The target is a CBS domain-containing protein from Actinomycetes: MRARDLAVPFPTITVATSVLEAARLLAGHNLPGLIVVDAAGCPVTVLPGTQVLRLVIPGYCREDPTLARMIDEPSADMFLRGAEGRTVADLLPSERPEPPVVAPEATVLEVAAVMAQKRSPLVAVAPPRRPMVGGITLDALLDRMLAA

The starting antibody Fv, with its heavy (H:) and light (L:) chains each numbered sequentially: VH: QVQLQQSDAELVKPGASVKISCKASGYTSTSLESHWAKQKPEQGLEWIGYINLLLGTAKYNEKFKGKATLTADKSSSTAYMQLNSLTSEDSAVYFCKRDGSSHWGQGTTLTVSS VL: DIQMTQSPASLSVSVGETVTITCRASENINKELAWYQQKQGKSPQLLVYAASKLADGVPSRFSGSGSGTQYSLKINSLQSEDFGSYYCQHEHTSPTTFGGGTRLEIK

The predicted pose of the binder on its target:
């Protein structure tokens, strides 16, 4: 079994996608993360849902979560509104590490290794510098490995 | 490979409405943002708006608010653009494009003729 | 919204010449810019993305450059198949607007 056999259609976004739309996709569609593609359709990165949260909460709450208790609901709404106008590009580091991407011919073990190495619950399946052919979730991978 | 299929050319009378479709297949169906552009003969491209197929949220160029309405059917990966109250100024080729795709739809020619 | 100003609007040149087309954005778009070629009666085709990366299958005589608000597409040693229209589009934020286009004609 190869990565192309496990891959399923998976929704993609771009760097121009707003942070609020990205957050709504994660929340509304139970996605483990988002696959970001460039204008050519090639995977640029995978954003785990926790990475999107980093933009919608204040930095001091990330450093000390107990400070979030001190923020009432109207103040929290103000922070969420402050994320309006920001895009996925604002989440991406200037230095881009290798994204969790596997070739369509990758083995199941190779997929698992990439997920573990990148600490990603999701990998994109794409030939080198070619459009994405699908995604593989950790849940789908484990289901196949354990069912065999 | 071309993976965006638009509906056929339309010839309509002033005052009518038209609905243009754009169906993605293959891996382009995973791109969530469907963009639309207008091109009058021998003129440039004019951005109309986009729709997110999963969220159903749309944004429009101010010039097209009230003229265009974007909708989507996420189960078929099809985006739609309805153009209302047609006049001769609406005669153009209309293109769709998915963000994160290297290809555009083939274009749909709309002719508004009395 | 970000405005894209493209120049020149049209250009008459001969095969073998070198052409430069420019786009100016109304604000910093951080190299998030694409260039498209459109031949008469056809849909646009991607040439360059991220300001300077060539799309798959695009000849190396095409190159993109720029940063901030100023961007250029250069076509070295024009071939007969290069005549047509060229458009820039920023990809920085929605709405991802287009430049006005450049019509490239044979002299």
């Amino acid at each position: 079994m190869r990565a192309r056999d496990l891959a399923v259609p998976f929704p993609t976004i771009t760097v121009a996608t707003s942070v609020l739309e990205a957050a709504r996709l994660l929340a509304g569609h139970n996605l483990p993360g988002l696959i970001v593609v460039d204008a050519a359709g090639c995977p640029v990165t995978v954003l785990p849902g926790t990475q999107v949260l980093r933009l919608v909460i204040p930095g001091y709450c990330r450093e000390d979560p107990t400070l979030a208790r001190m923020i009432d609901e109207p103040s929290a709404d103000m922070f969420l509104r402050g994320a309006e106008g920001r895009t996925v590009a604002d989440l991406l580091p200037s230095e881009r590490p290798e994204p969790p991407v596997v070739a369509p011919e990758a083995t199941v073990l190779e997929v698992a290794a990439v997920m573990a190495q990148k600490r990603s619950p999701l990998v994109a399946v794409a030939p080198p510098r070619r459009p994405m052919v699908g995604g593989i979730t950790l849940d789908a991978l484990l289901d196949r490995m354990l069912a065999a | 490979q071309v993976q965006l299929q638009q509906s056929d050319a339309e010839l309509v009378k002033p005052g009518a409405s038209v609905k243009i479709s754009c169906k993605a297949s293959g891996y382009t169906s995973t791109s969530l943002e469907s963009h639309w552009a207008k091109q009058k003969p021998e003129q440039g491209l004019e951005w109309i708006g986009y729709i997110n197929l999963l969220l159903g949220t749309a944004k429009y160029n101010e010039k097209f608010k009230g003229k265009a309405t974007l909708t989507a059917d996420k189960s078929s990966s099809t985006a739609y653009m309805q153009l209302n109250s047609l006049t001769s100024e609406d005669s153009a080729v209309y293109f769709c494009k998915r963000d994160g795709s290297s290809h555009w739809g083939q274009g749909t020619t709309l002719t508004v003729s009395s | 919204d970000i405005q894209m100003t493209q120049s020149p609007a049209s250009l008459s040149v001969s095969v073998g010449e070198t052409v430069t087309i420019t786009c100016r954005a109304s604000e910093n778009i951080n190299k998030e810019l694409a260039w498209y070629q459109q031949k008469q009666g056809k849909s646009p085709q991607l040439l360059v993305y991220a300001a300077s990366k060539l799309a798959d299958g695009v000849p190396s005589r095409f190159s993109g450059s720029g940063s901030g608000t100023q961007y250029s597409l250069k076509i070295n040693s024009l071939q007969s198949e290069d005549f047509g229209s060229y458009y820039c589009q920023h990809e920085h934020t929605s709405p991802t607007t287009f430049g006005g286009g450049t019509r490239l004609e044979i002299k």

All structures and effects described here are computed predictions, and none has been checked by experiment.

Our model estimates that serine in place of H:Thr30, together with leucine in place of H:Tyr50, greatly diminishes binding. In the starting design, H:Thr30 of CDR-H1 rests against target Pro9 and Phe10 and hydrogen-bonds through its backbone to target Thr12, while H:Tyr50 of CDR-H2 hydrogen-bonds to target Glu21. Serine lacks threonine's methyl and leucine lacks a hydroxyl, so either loss could matter, but the variant cannot be reliably placed on the target.

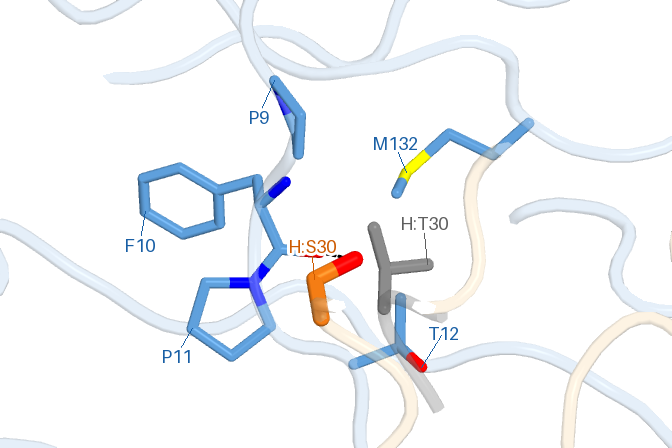
Serine in place of H:Thr30 near target Pro9, Phe10 and Thr12, with the old side chain gray, the new one orange and target residues blue. In every panel, a dashed line is a polar contact in that particular model; the text goes by what most predictions agree on, which may be fewer bonds.

Per the model, aspartate in place of H:Leu32 with asparagine in place of L:Tyr49 probably lowers affinity sharply. H:Leu32 of CDR-H1 lies against target Pro11 and Leu25, and the framework residue L:Tyr49 covers target Asp38, Ala39 and Ala40. The new geometry is uncertain, but a charge on a hydrophobic patch and the loss of an aromatic face are both plausible costs.

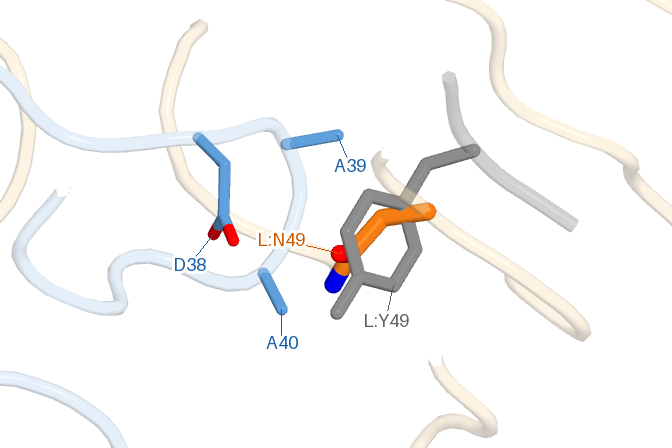
Asparagine in place of L:Tyr49, beside target Asp38, Ala39 and Ala40.

With tyrosine in place of L:Ser94, the complex is predicted to be less stable. This CDR-L3 serine only grazes target Ala16. The larger ring may not fit, though no dependable structure shows this.

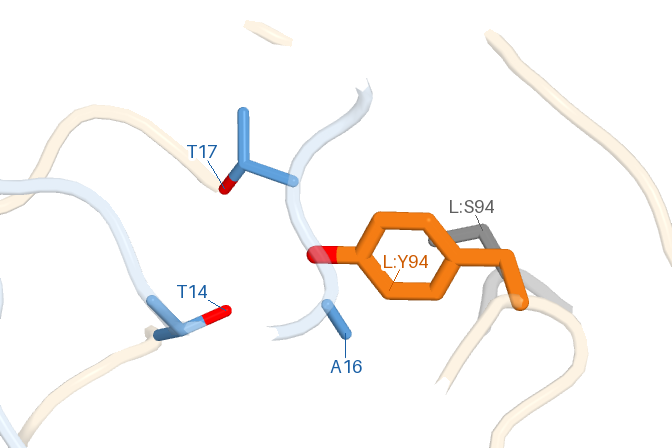
Tyrosine in place of L:Ser94, near target Thr14, Ala16 and Thr17.

With the starting design still the baseline, histidine in place of H:Glu33 plus arginine in place of L:Asn30 raises predicted affinity. The CDR-H1 glutamate hydrogen-bonds to target Thr17 but sits near the like charge of target Glu21. Histidine instead hydrogen-bonds to Glu21 and fits against target Ile13, Thr17 and Glu21. H:Asn52 also gains a bond to Glu21, while H:Thr57 loses one. In CDR-L1, arginine just reaches target Ala89 and Asp90, where asparagine has no lasting contact. Relief of charge repulsion is a likely contributor, although the two mutations are not separated. This variant becomes the working design.

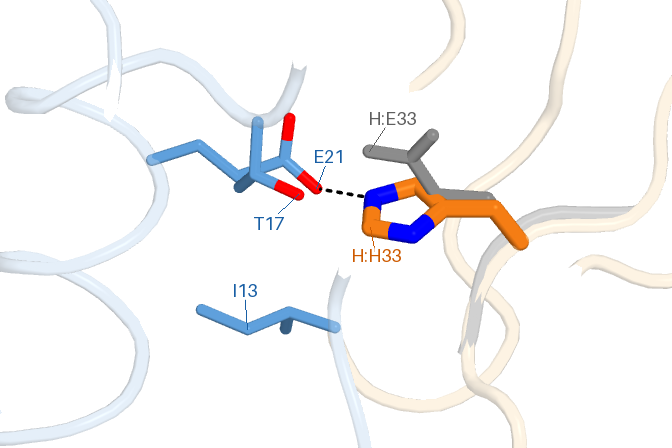
Histidine in place of H:Glu33, with target Ile13, Thr17 and Glu21.

Our model estimates that glycine in place of H:Ser31 and leucine in place of L:Glu91 together boost binding. Both before and after, the CDR-H1 position brushes target Thr12 and the CDR-L3 position brushes target Val15, Ala16 and Ala39, so the contacts do not explain the gain. Both mutations are kept.

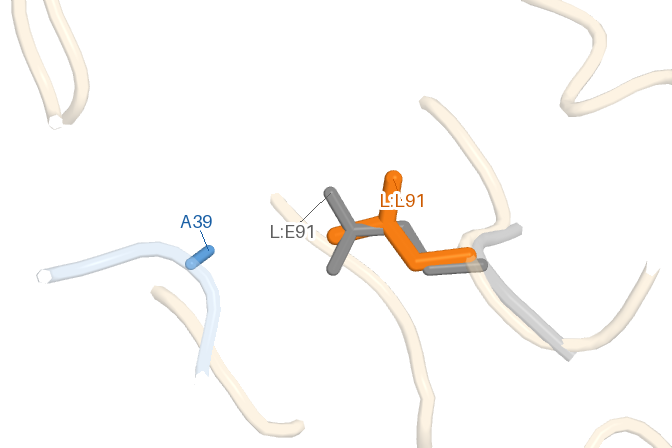
Leucine in place of L:Glu91, near target Ala39.

Per the model, glutamate in place of H:Tyr27 with lysine in place of H:Tyr50 probably lowers affinity a great deal. The CDR-H1 mutation trades a faint contact with target Val133 for one with target Pro9. H:Tyr50 both leans on and hydrogen-bonds to target Glu21, whereas lysine finds no stable partner despite its complementary charge. The binder shifts, and H:Leu32 gives up target Pro11, Thr12 and Leu25 for Ile13.

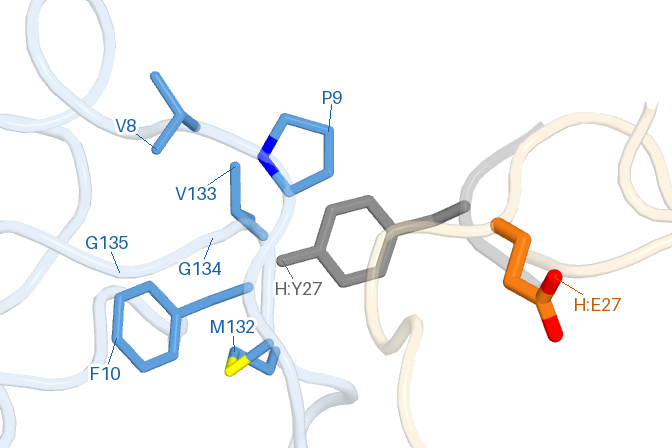
Glutamate in place of H:Tyr27, near target Pro9, Phe10 and Val133.

With glutamine in place of H:Leu32 and leucine in place of H:Gly100, the modelled complex is far less stable. H:Leu32 meets target Pro11 and Leu25 and shares a backbone hydrogen bond with target Thr12, while H:Gly100 of CDR-H3 skims the target from Val37 to Gly41. No trustworthy arrangement emerges. A polar amide may suit the hydrophobic patch poorly, or leucine may crowd CDR-H3.

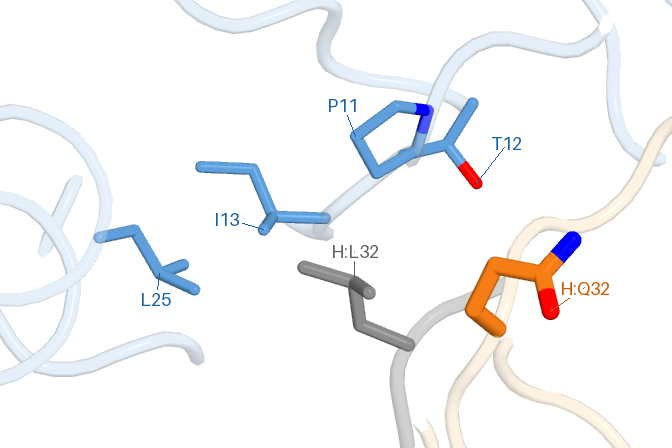
Glutamine in place of H:Leu32, overlaid on the earlier design's pose, with target Pro11, Thr12, Ile13 and Leu25.

Against the working design, aspartate in place of H:Gly100 plus asparagine in place of H:Ser101 greatly lowers predicted affinity. Of glycine's light contacts, aspartate retains only target Ala40 and Gly41, and asparagine grazes target Ala39 as serine does. These small changes hardly explain the drop, though a new negative charge near target Asp38 could be unfavorable.

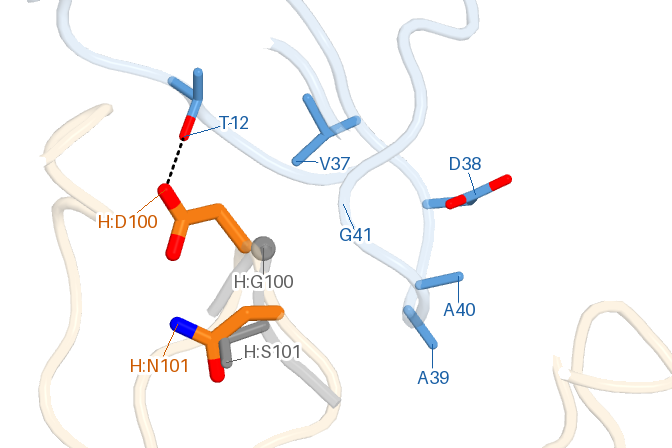
Aspartate in place of H:Gly100 and asparagine in place of H:Ser101, alongside target Val37 through Gly41.

Our model estimates that valine in place of H:Leu32 boosts binding. Valine keeps the same packing against target Pro11 and Leu25 and the backbone bond with target Thr12, so the contacts offer no clear reason. Its shorter, beta-branched side chain may fit more snugly or steady the backbone. Valine joins the working design.

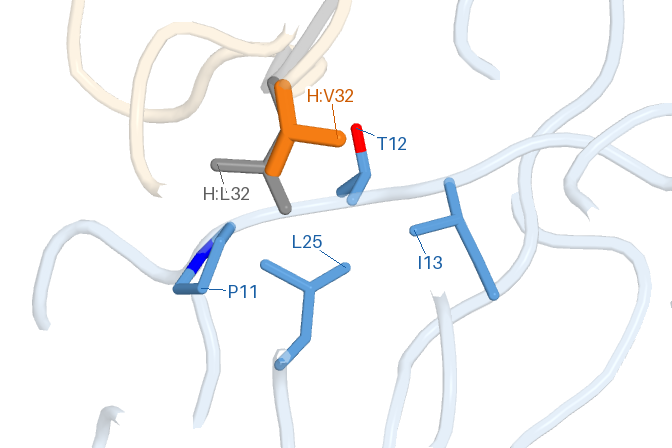
Valine in place of H:Leu32, with target Pro11, Thr12, Ile13 and Leu25.

Per the model, aspartate in place of H:Asn52 with methionine in place of H:Leu54 probably lowers affinity steeply. In CDR-H2, the asparagine hydrogen-bonds to target Glu21 and the leucine nestles against target Pro11, Leu25 and His29. The variant's placement is unresolved. Aspartate would replace a hydrogen-bond donor with a repelling charge, but methionine may share the blame.

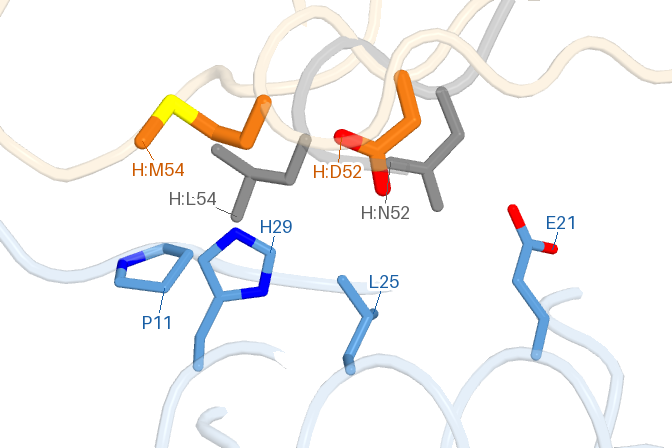
Methionine in place of H:Leu54 and aspartate in place of H:Asn52, overlaid on the earlier design's pose, with target Pro11, Glu21, Leu25 and His29.

With asparagine in place of H:Thr28, the complex is predicted to be about equally stable. This CDR-H1 threonine only brushes target Val133, while asparagine settles against target Pro9. The new contact brings no evident benefit, and the working design keeps threonine.

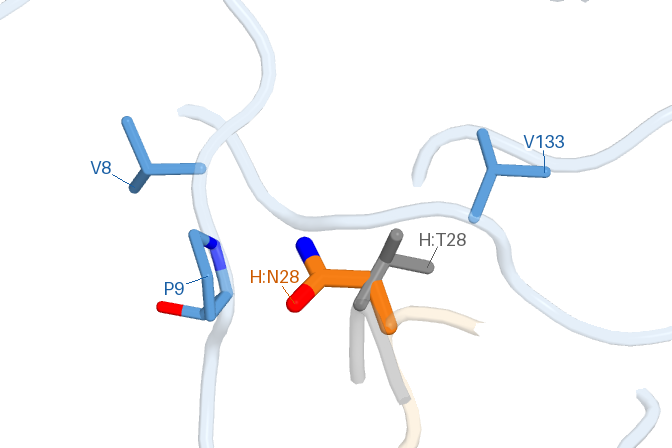
Asparagine in place of H:Thr28, near target Val8, Pro9 and Val133.

With the working design as the baseline, lysine in place of H:Leu54 sharply lowers predicted affinity. Here the position changes alone. Although its new contacts cannot be established, a charged side chain presumably suits the largely nonpolar surface at target Pro11, Leu25 and His29 far less than leucine does.

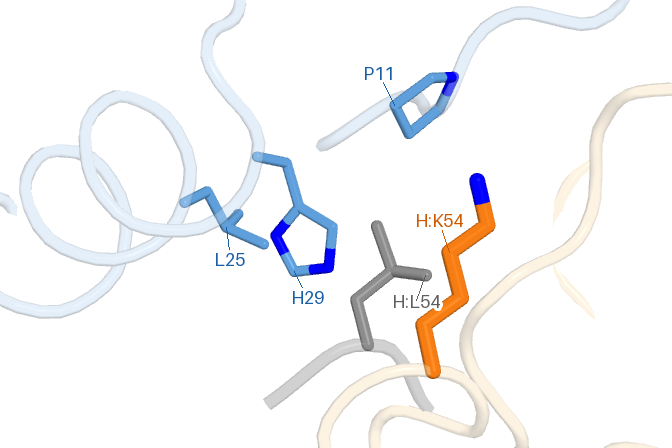
Lysine in place of H:Leu54, overlaid on the earlier design's pose, with target Pro11, Leu25 and His29.

Our model estimates that alanine in place of H:Val32 with leucine in place of L:Tyr49 greatly diminishes binding. Alanine loses valine's hold on target Pro11 and Leu25 and merely grazes target Thr12, while leucine keeps tyrosine's contact with target Asp38 but not Ala40. The binder moves, breaking the bonds from H:Gly31 to target Thr12 and from H:Tyr50 to target Glu21 and parting H:Ser-adjacent CDR-H1 residue H:His33 from target Thr17. Either smaller side chain may leave too little surface to seat the binder.

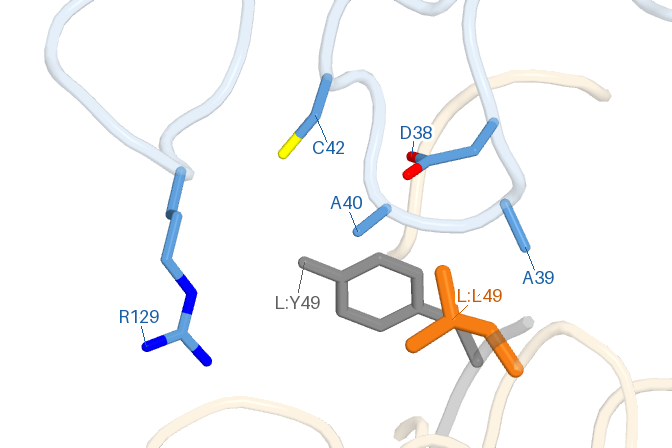
Leucine in place of L:Tyr49, beside target Asp38, Ala39 and Ala40.

Per the model, glutamine in place of H:Gly31 probably lowers affinity. In the working design, the glycine backbone hydrogen-bonds to target Thr12, whereas glutamine makes only glancing contact there. Glycine may let the loop approach more closely or adopt a shape that favors this bond.

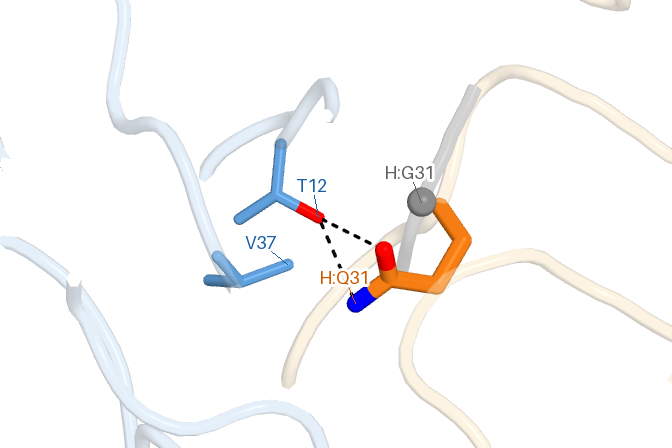
Glutamine in place of H:Gly31, near target Thr12 and Val37.

With threonine in place of H:Gly100, the modelled complex is roughly as stable as before. Where glycine skims target Val37 through Gly41, threonine rests on Ala40, and H:Ser101 gains a backbone bond with target Ala39. However, H:Thr30 loses its backbone bond with target Thr12, so gains and losses may cancel. Glycine stays.

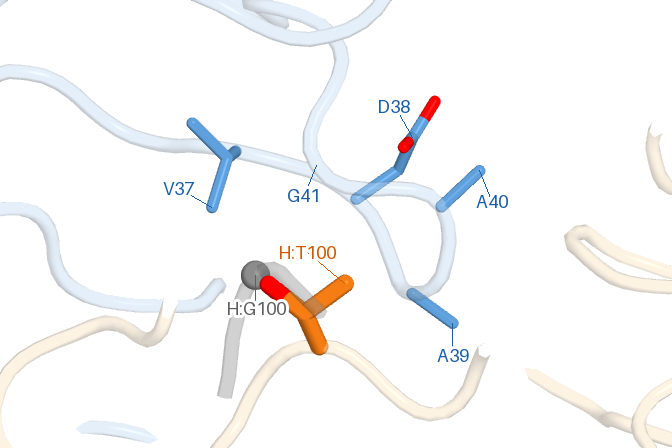
Threonine in place of H:Gly100, alongside target Val37 through Gly41.

Relative to the working design, phenylalanine in place of H:Val32 plus serine in place of L:Thr96 greatly lowers predicted affinity. The binder adopts a different orientation, in which phenylalanine just reaches target Arg69 and valine's contacts with target Pro11, Thr12 and Leu25 are gone. The CDR-L3 position has no lasting contact either way. An oversized ring is the likelier cause, though the mutations are not tried separately.

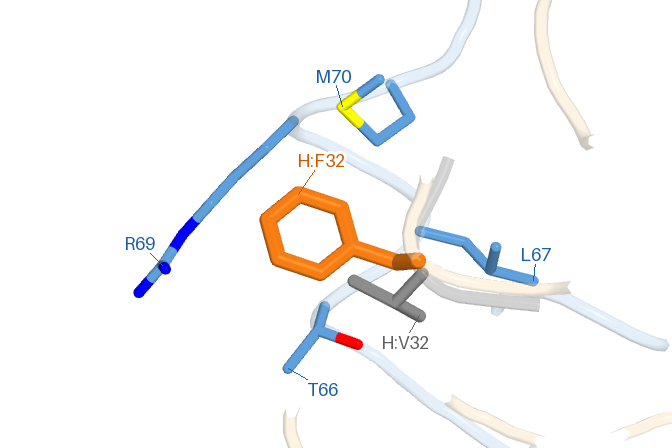
Phenylalanine in place of H:Val32, with the old binder overlaid on the new pose, near target Thr66, Leu67, Arg69 and Met70.

The best design overall carries H:Gly31, H:Val32, H:His33, L:Arg30 and L:Leu91, has a confidently modelled interface, and is predicted to bind far better than the start: VH: QVQLQQSDAELVKPGASVKISCKASGYTSTGVHSHWAKQKPEQGLEWIGYINLLLGTAKYNEKFKGKATLTADKSSSTAYMQLNSLTSEDSAVYFCKRDGSSHWGQGTTLTVSS VL: DIQMTQSPASLSVSVGETVTITCRASENIRKELAWYQQKQGKSPQLLVYAASKLADGVPSRFSGSGSGTQYSLKINSLQSEDFGSYYCQHLHTSPTTFGGGTRLEIK

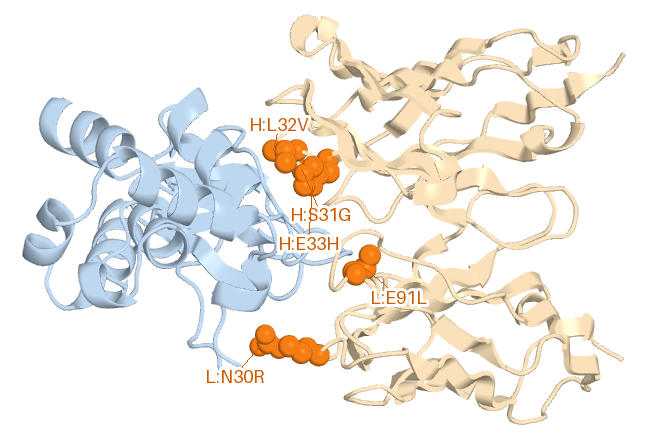
The whole final complex, with the target pale blue, the binder pale orange and the side chains that differ from the start as orange spheres.

The predictions favor a binder anchored by CDR-H1 and CDR-H2. The backbone from H:Thr30 to H:Val32 hydrogen-bonds to target Thr12, with glycine preferred to glutamine in the middle. The patch around target Pro11 and Leu25 takes medium-sized aliphatic side chains, supplied by H:Val32, H:Leu54 and H:Leu55. Target Glu21 is met by neutral hydrogen-bond donors, namely H:His33, H:Tyr50 and H:Asn52. On the light chain, the ring of L:Tyr49 covers target Asp38 and Ala40, and L:Arg30 bonds to the backbone of target Ala89.

The predictions disfavor charge on the hydrophobic patch and a bulky ring in place of L:Ser94. Less certainly, because the evidence comes from paired mutations, they also argue against acids near target Glu21 or at H:Gly100, against tiny, polar or aromatic replacements for H:Val32, and against giving up H:Tyr50 or L:Tyr49.